# Shaping a minibinder against a xylose isomerase domain protein

The target is a xylose isomerase domain-containing protein from Bacillota, possibly a single domain of it, and the starting design is a 64-residue minibinder. All structures and binding effects here come from computer prediction, not laboratory measurement.

Target sequence: MSKIAGAQLYTVRDYTKTAEDLRTTLQRIKAMGYTTVQASGLWHIPVEELAGIARSLELGIVITHTPFERFVEDLDGVVRDHHALGCSIAGIGGLPVQFRSSEGYGVFAKQFNAIAEELGKQGLKFSYHNHHWEFEKHGGRLGMDVLLEETNPETFLFTLDTYWVQAGGADPAAWIRKLKGRIEAIHLKDMTIIDQNQIMTEVMEGNLNWPEILQACEETGVKWYLVERDNGPTDAFDSLRISYENLKQVGFV

Starting design: KSFPDEPSDDDYDEIGLLMAEAVKIYKATKDKDKLLAYFKSQGYTDDEQILRIFKAYFKMMENL

Co-folded model of the target and the binder:
């Protein structure tokens, strides 16, 4: 089965401030060859308008990032919006800092496991996007291990971010394999060094072990591959185009 | 200013610290006006958004 390259729209967030900006931006992304996207930072656009624009361009919205507080205080709204988008994966972009402790990871896992199970009753899945902070040990356990071990594999998924796993001092391919069955959407984000700083760069333009990462994704059944670059010296649209072209060379569509 | 739909890494840290302090203020005073004044002093002025987000954080932090 061909692997499908998608674009995490956070990459071009500066060009999605209005619905008209979004339409123009998505036209450019479609023209590069992308057929799927992740919606992030787009809730200022009415959901039906967002859905209509994506549909008109034949772009699938396969996952979102949704604000933390909506899962806690407006879960019915999260469900309605995802059904309106035709999107079955509701994601969170990161862990609020006050939960980054031994007790905090446990509390978050318990509460969001219950939220994820409720989403499951509505035909959705929850997906947790890591950073580097989940690879710090608290009481001898990584935050990522607490999240993995204390949540329901059927409904609580992970949006593993390859850059941030590496930044956490861990191996991306090893973690993809460890999370077998728990990753539907992955963030493909590369890392290089410029002037002694870790810098985000285009997929396969940096130092991550892409052959091993992509093999691990195939072995574990990763479905959605979202290209992302949060910051960097390359123009954001050129960044998406370069990454798409690199992935196409290794068999993506 | 308002809270972003997709926080940056720095935003996650900033928002978390703001909410931790806000929880302390609210537990000590039980006063929504003092809570909102704190957020205003930090540049946040959308009272409806503030209270919605604060409610979520307060609920989760009660279990710590």
């Amino acid at each position: 089965m061909s692997k499908i390259a998608g674009a995490q729209l956070y990459t071009v967030r500066d060009y999605t401030k209005t619905a008209e900006d979004l339409r123009t931006t998505l036209q450019r992304i479609k023209a590069m060859g992308y057929t799927t996207v992740q919606a992030s930072g787009l809730w200022h656009i009415p959901v039906e308008e967002l859905a209509g624009i994506a549909r008109s361009l034949e772009l699938g919205i396969v996952i979102t990032h949704t604000p933390f507080e909506r899962f806690v205080e407006d879960l019915d709204g999260v469900v309605r919006d995802h059904h309106a988008l035709g999107c079955s994966i509701a994601g969170i972009g990161g862990l609020p800092v006050q939960f980054r402790s031994s007790e905090g990871y446990g509390v978050f896992a318990k509460q969001f496991n219950a939220i994820a199970e409720e989403l499951g009753k509505q035909g959705l899945k929850f997906s947790y996007h890591n950073h580097h902070w989940e690879f710090e040990k608290h009481g001898g356990r990584l935050g990522m291990d607490v999240l993995l071990e204390e949540t329901n594999p059927e409904t609580f998924l992970f949006t593993l971010d390859t850059y941030w796993v590496q930044a956490g001092g861990a191996d991306p391919a090893a973690w993809i394999r460890k999370l077998k069955g728990r990753i539907e959407a992955i963030h493909l984000k590369d890392m290089t060094i410029i002037d002694q700083n870790q810098i985000m760069t285009e997929v396969m333009e940096g130092n991550l072990n892409w052959p091993e990462i992509l093999q691990a994704c195939e072995e574990t059944g990763v479905k959605w591959y979202l290209v992302e670059r949060d910051n960097g010296p390359t123009d954001a649209f050129d960044s998406l185009r370069i990454s798409y072209e690199n992935l196409k060379q290794v068999g993506f569509v | 200013k308002s809270f972003p739909d997709e926080p940056s890494d720095d935003d996650y840290d900033e928002i978390g610290l703001l909410m931790a302090e806000a929880v302390k203020i609210y537990k000590a005073t039980k006063d929504k006006d003092k809570l909102l004044a704190y957020f205003k002093s930090q540049g946040y002025t959308d009272d409806e958004q503030i209270l919605r987000i604060f409610k979520a954080y307060f609920k989760m932090m009660e279990n710590l």

The binder's early loop sets Asp5 against target Trp43 and Glu6 against target His65. On helix 1, Tyr12 lies against target Gly93, Gly94 and Trp133, while Asp13 forms a salt bridge with target Arg100. Helix 3 settles Met60 among target Phe68, Val72, Phe99, Phe108 and Phe112, and pairs Lys55 and Lys59 with target Glu73.

Each step mutates the best binder so far, called the baseline, and is compared with it. Only steps that improve on it are carried forward.

## The faces of helices 1 and 3

Q: What does histidine in place of Tyr57 do?

A: It scores above the start and becomes the baseline. Tyrosine on helix 3 touches target Phe68, Pro96 and Gln98; the smaller histidine keeps only Phe68. Meanwhile, binder Met61 reaches target Phe99 and binder Asp5 reaches target Pro67, so the benefit may lie in how the binder settles.

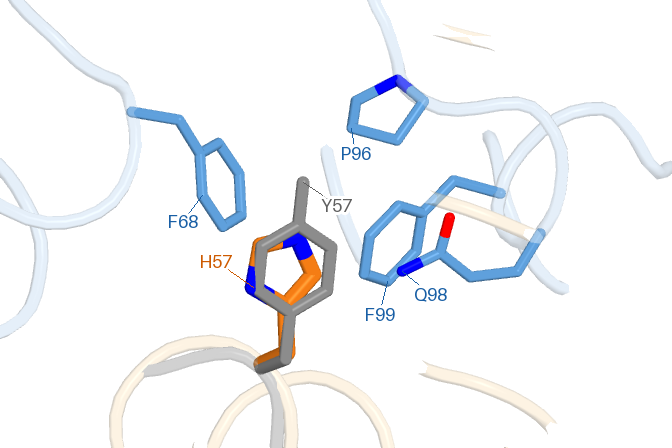
Histidine (orange) in place of Tyr57 (gray), with target Phe68, Pro96, Gln98 and Phe99 (blue). Throughout, dashed lines are the polar contacts of just the one model drawn; a bond that most other predictions lack is treated as absent in the text.

Q: What about alanine in place of Asp9, with valine in place of Ile53?

A: The modelled interface improves, and both mutations are kept. Asp9 hydrogen-bonds to target His131 but sits near the like-charged target Asp230. Alanine gives up that bond and rests against target Trp133 and Trp164, plausibly relieving repulsion. Position 53 touches target Glu69 either way, though its share of the gain is unknown.

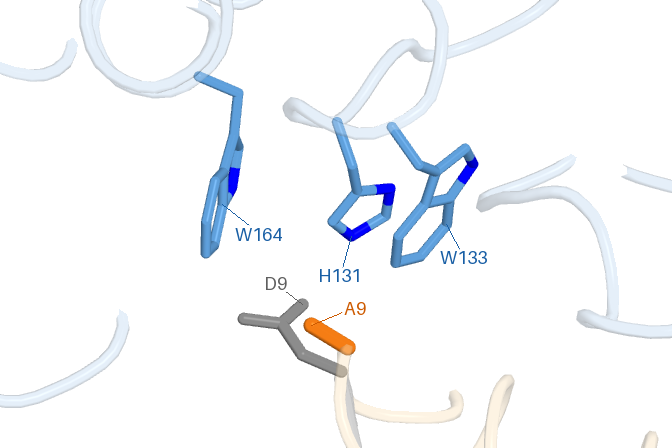
Alanine in place of Asp9, with target His131, Trp133 and Trp164.

## Around the binder's C-terminus

Q: How does asparagine in place of Leu64 fare?

A: It scores below the baseline. The terminal leucine covers target Phe99, Glu103 and Val107, whereas asparagine reaches only Val107. Binder Asn63 also trades its contact with target Val107 for a hydrogen bond to target Gln111. A polar amide probably suits this largely greasy patch less well.

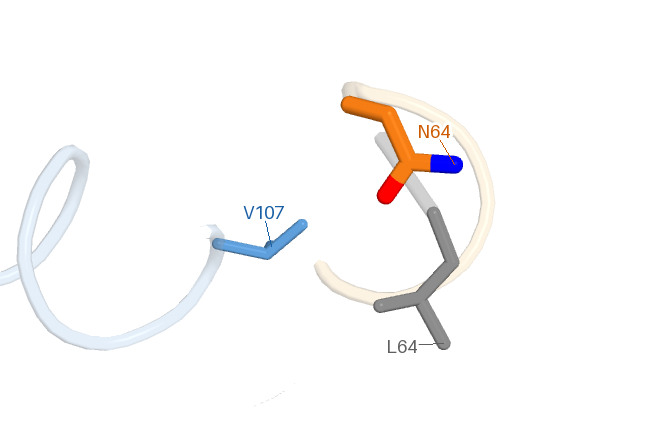
Asparagine in place of Leu64 beside target Val107, with the old binder laid onto the new pose.

Q: And tyrosine in place of Met61?

A: This is predicted to be severely damaging. Methionine lies against target Gln98 and Phe99, but the variant cannot be placed reliably, so its contacts are unknown. A rigid ring may not fit where a flexible chain does.

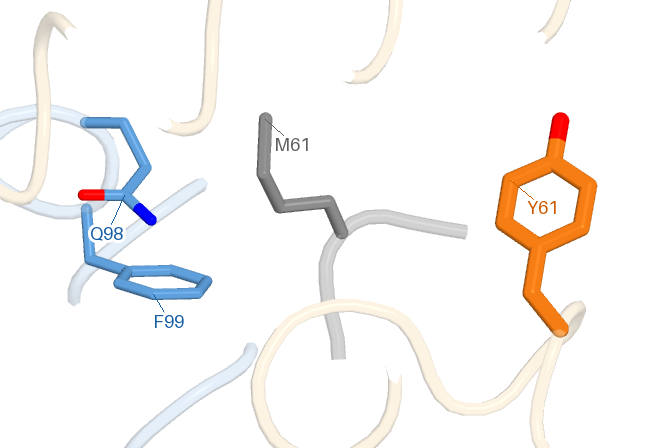
Tyrosine in place of Met61, laid onto the earlier pose beside target Gln98 and Phe99.

Q: What comes of isoleucine in place of Ala20 and leucine in place of Asn63?

A: The result is expected to be a stronger binder and becomes the baseline. On helix 1, isoleucine rests against target Gln98, which alanine only grazes. Leucine keeps the contact with target Val107 and adds target Gln111. Both may bury more surface, but this step cannot separate them.

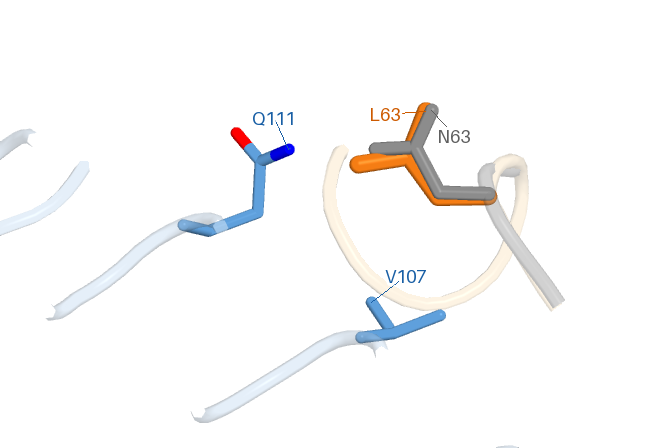
Leucine in place of Asn63, with target Val107 and Gln111.

## The early loop and the helical contacts

Q: What happens with histidine in place of both Glu6 and Lys55?

A: The pair is predicted to be tolerated, leaving the baseline unchanged. His6 keeps glutamate's contacts with target Tyr10, Ser40 and His65 and adds a hydrogen bond to that serine. His55 replaces the salt bridge to target Glu73 with a hydrogen bond. The effects could be small or could cancel.

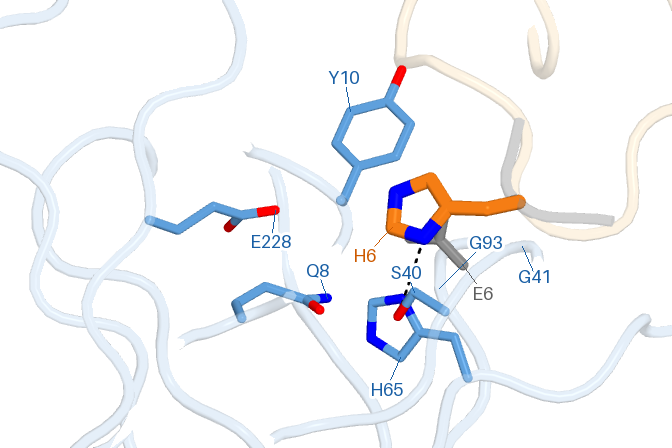
Histidine in place of Glu6, with target Tyr10, Ser40 and His65.

Q: How about aspartate in place of Leu17?

A: It scores about level with the baseline. Leucine on helix 1 leans on target Val97, which aspartate hardly reaches, suggesting that this contact contributes little.

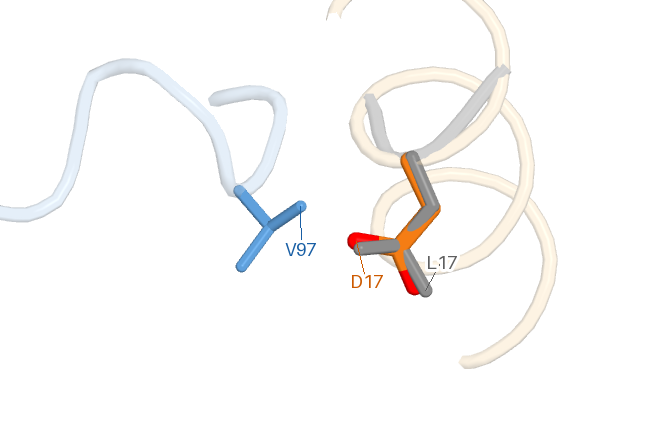
Aspartate in place of Leu17, with target Val97.

Q: What follows from asparagine in place of Tyr12 and isoleucine in place of Leu17?

A: The modelled interface deteriorates. In the baseline, Tyr12 spreads over target Gly93 through Pro96, His131 and Trp133, with hydrogen bonds to the target backbone. Asparagine offers only a hydrogen bond to target Arg100. Ile17 merely brushes target Val97, and binder Asp5 loses target Trp43. Since position 17 tolerates aspartate, the missing ring is the likelier cause.

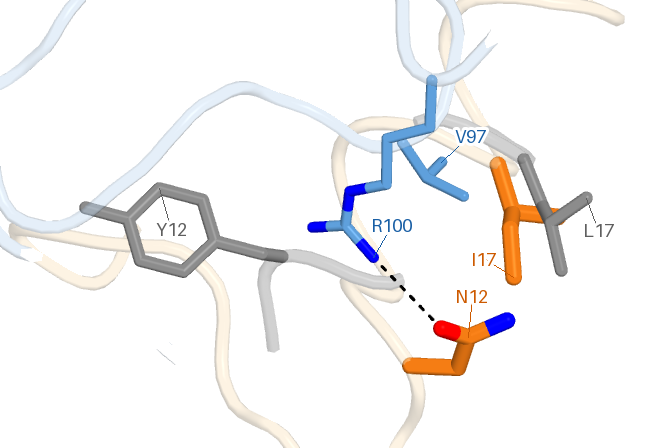
Asparagine in place of Tyr12 and isoleucine in place of Leu17 near target Val97 and Arg100, with the old binder laid onto the new pose.

Q: What do phenylalanine in place of Pro7 and lysine in place of Ala56 do?

A: The design scores far below the baseline, with no dependable binding position. Pro7 only skims target Tyr10, while Ala56 sits against target Glu69 and Val72. Lysine may crowd that spot, or losing proline may loosen the loop.

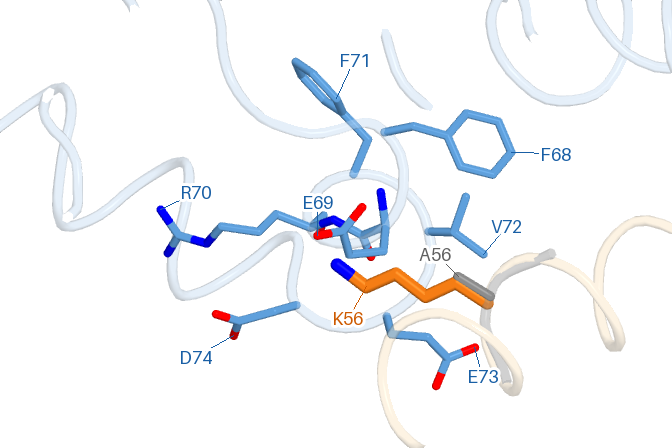
Lysine in place of Ala56, laid onto the earlier pose near target Glu69, Val72 and Glu73.

Q: How does histidine in place of Glu6 fare alongside valine in place of Leu63?

A: This is expected to be a weaker binder. His6 again keeps its neighbours and adds the bond to target Ser40. The shorter valine holds target Val107 but loses target Gln111. As His6 appears in a tolerated pair earlier, suspicion falls on valine.

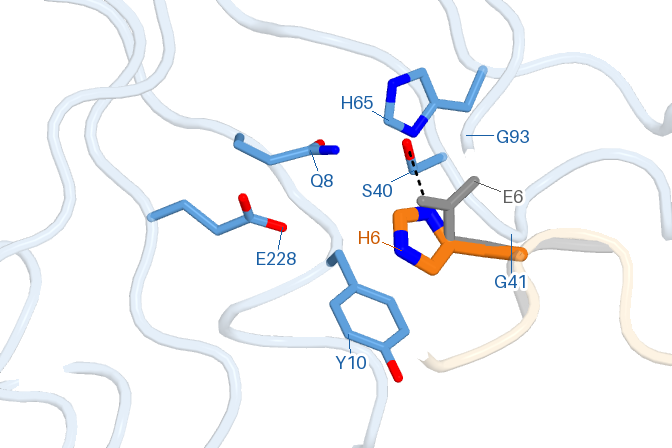
Histidine in place of Glu6, near target Tyr10, Ser40 and His65.

## Outlying positions and the early loop

Q: What about asparagine in place of Asp46 and tyrosine in place of Phe58?

A: The prediction is essentially unchanged. Neither loop position 46 nor position 58 on helix 3 touches the target consistently, before or after, which probably explains it.

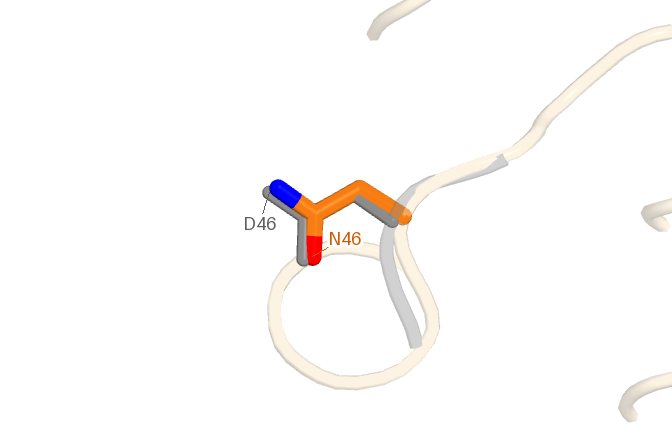
Asparagine in place of Asp46, with no target residue near enough to draw.

Q: And aspartate in place of Glu6, with alanine in place of Ile20?

A: Together they are predicted to be tolerated. Aspartate preserves the loop's contacts and adds a hydrogen bond to target Ser40, while alanine lets go of target Gln98. This hints that Leu63 matters more than Ile20 in their joint gain.

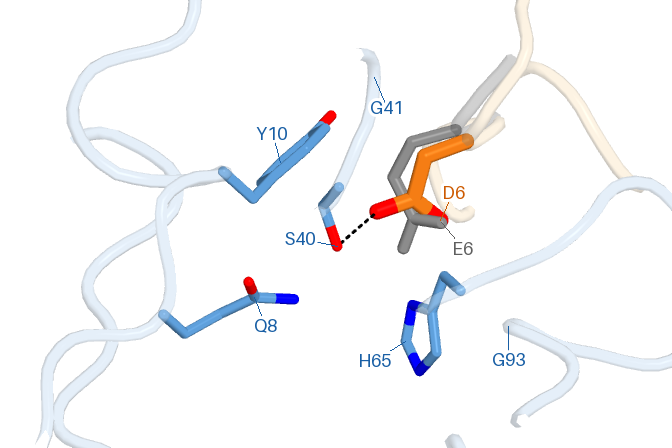
Aspartate in place of Glu6, with target Tyr10, Ser40 and His65.

Q: What does aspartate in place of Glu6 do alone?

A: It scores on a par with the baseline. Both acids touch target Tyr10, Ser40 and His65 and hydrogen-bond to that histidine. Aspartate's added bond to the serine brings no evident benefit.

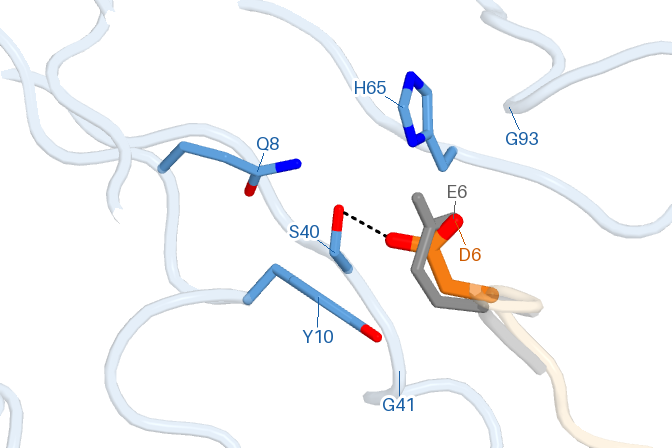
Aspartate in place of Glu6, beside target Tyr10, Ser40 and His65.

## Near target Tyr10 and Glu69

Q: What happens with isoleucine in place of Ser8 and histidine in place of Arg52?

A: The pair is predicted to be damaging. Ile8 in the loop rests on target Tyr10, and His52 on helix 3 meets target Glu69, where the originals make only glancing contact. These closer contacts do not explain the loss.

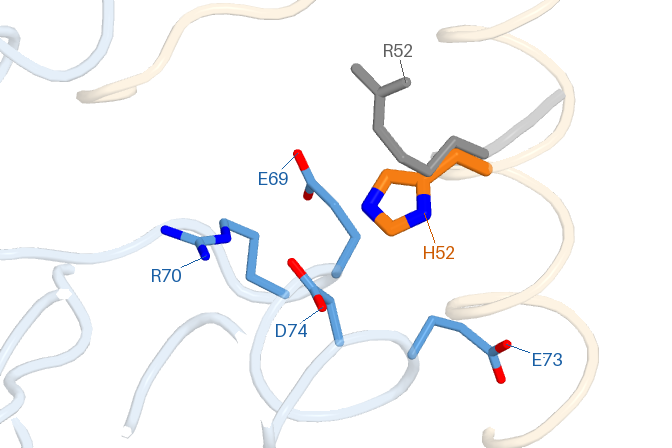
Histidine in place of Arg52, with target Glu69, Arg70, Glu73 and Asp74.

Q: How do aspartate in place of Ala9 and tyrosine in place of Val53 fare?

A: The modelled interface deteriorates. Asp9 regains its bond to target His131 but leaves target Trp133 and again sits near target Asp230. Binder Tyr12 loses target Leu95 and its backbone bond to target Val97. Tyr53, like valine, touches target Glu69. Charge repulsion would fit both steps involving position 9, though each also alters position 53.

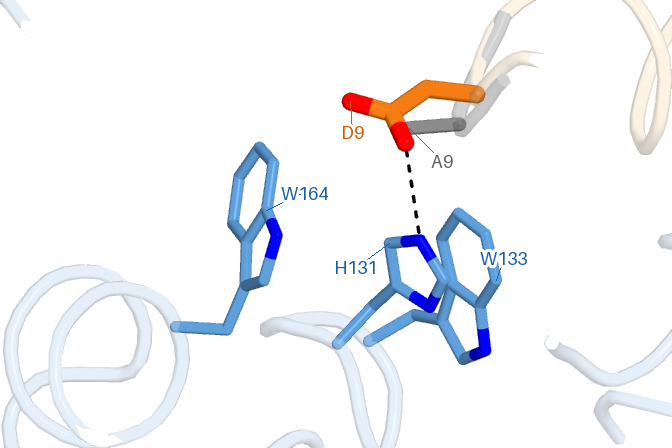
Aspartate in place of Ala9, with target His131, Trp133 and Trp164.

Q: What comes of aspartate in place of Glu6 and tyrosine in place of His57?

A: The design scores about the same as the baseline. Asp6 hydrogen-bonds to target Ser40 and His65. In this baseline, His57 touches target Phe68 and Pro96 and hydrogen-bonds to target Gln98; tyrosine keeps the packing without the bond. Histidine's earlier advantage may therefore depend on the surrounding sequence.

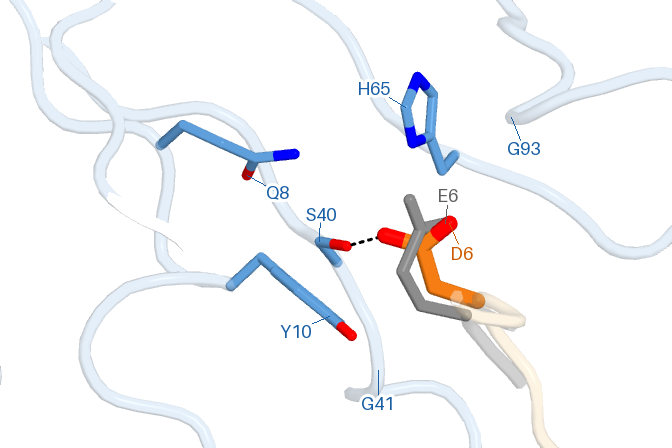
Aspartate in place of Glu6, among target Tyr10, Ser40 and His65.

## The whole interface

The best design comes from step 5 and scores far above the start, with a confidently predicted interface. It carries alanine in place of Asp9, isoleucine in place of Ala20, valine in place of Ile53, histidine in place of Tyr57 and leucine in place of Asn63.

Final design: KSFPDEPSADDYDEIGLLMIEAVKIYKATKDKDKLLAYFKSQGYTDDEQILRVFKAHFKMMELL

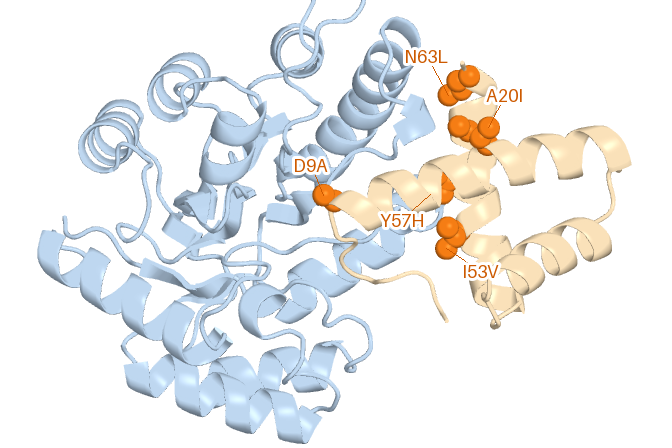
The final complex, with the target pale blue, the binder pale orange and side chains that differ from the start as orange spheres.

The predictions favor two main contact regions. On binder helix 1, they point to an aromatic Tyr12 along the target's Gly93 to Pro96 loop, and a small, uncharged residue at position 9 beside target Trp133 and Trp164. At the binder's C-terminal end, they favor nonpolar side chains with enough reach: Met61, Leu63 and Leu64, around the untested Met60. The best design also retains salt bridges to target Arg100 and Glu73. Binder positions 6, 17, 20 and 57 appear more forgiving.

The predictions argue against tyrosine at binder position 61 and asparagine at 64. From paired mutations, they also caution against an acid at 9, a small polar residue at 12, valine at 63, isoleucine at 8 with histidine at 52, and especially phenylalanine at 7 with lysine at 56.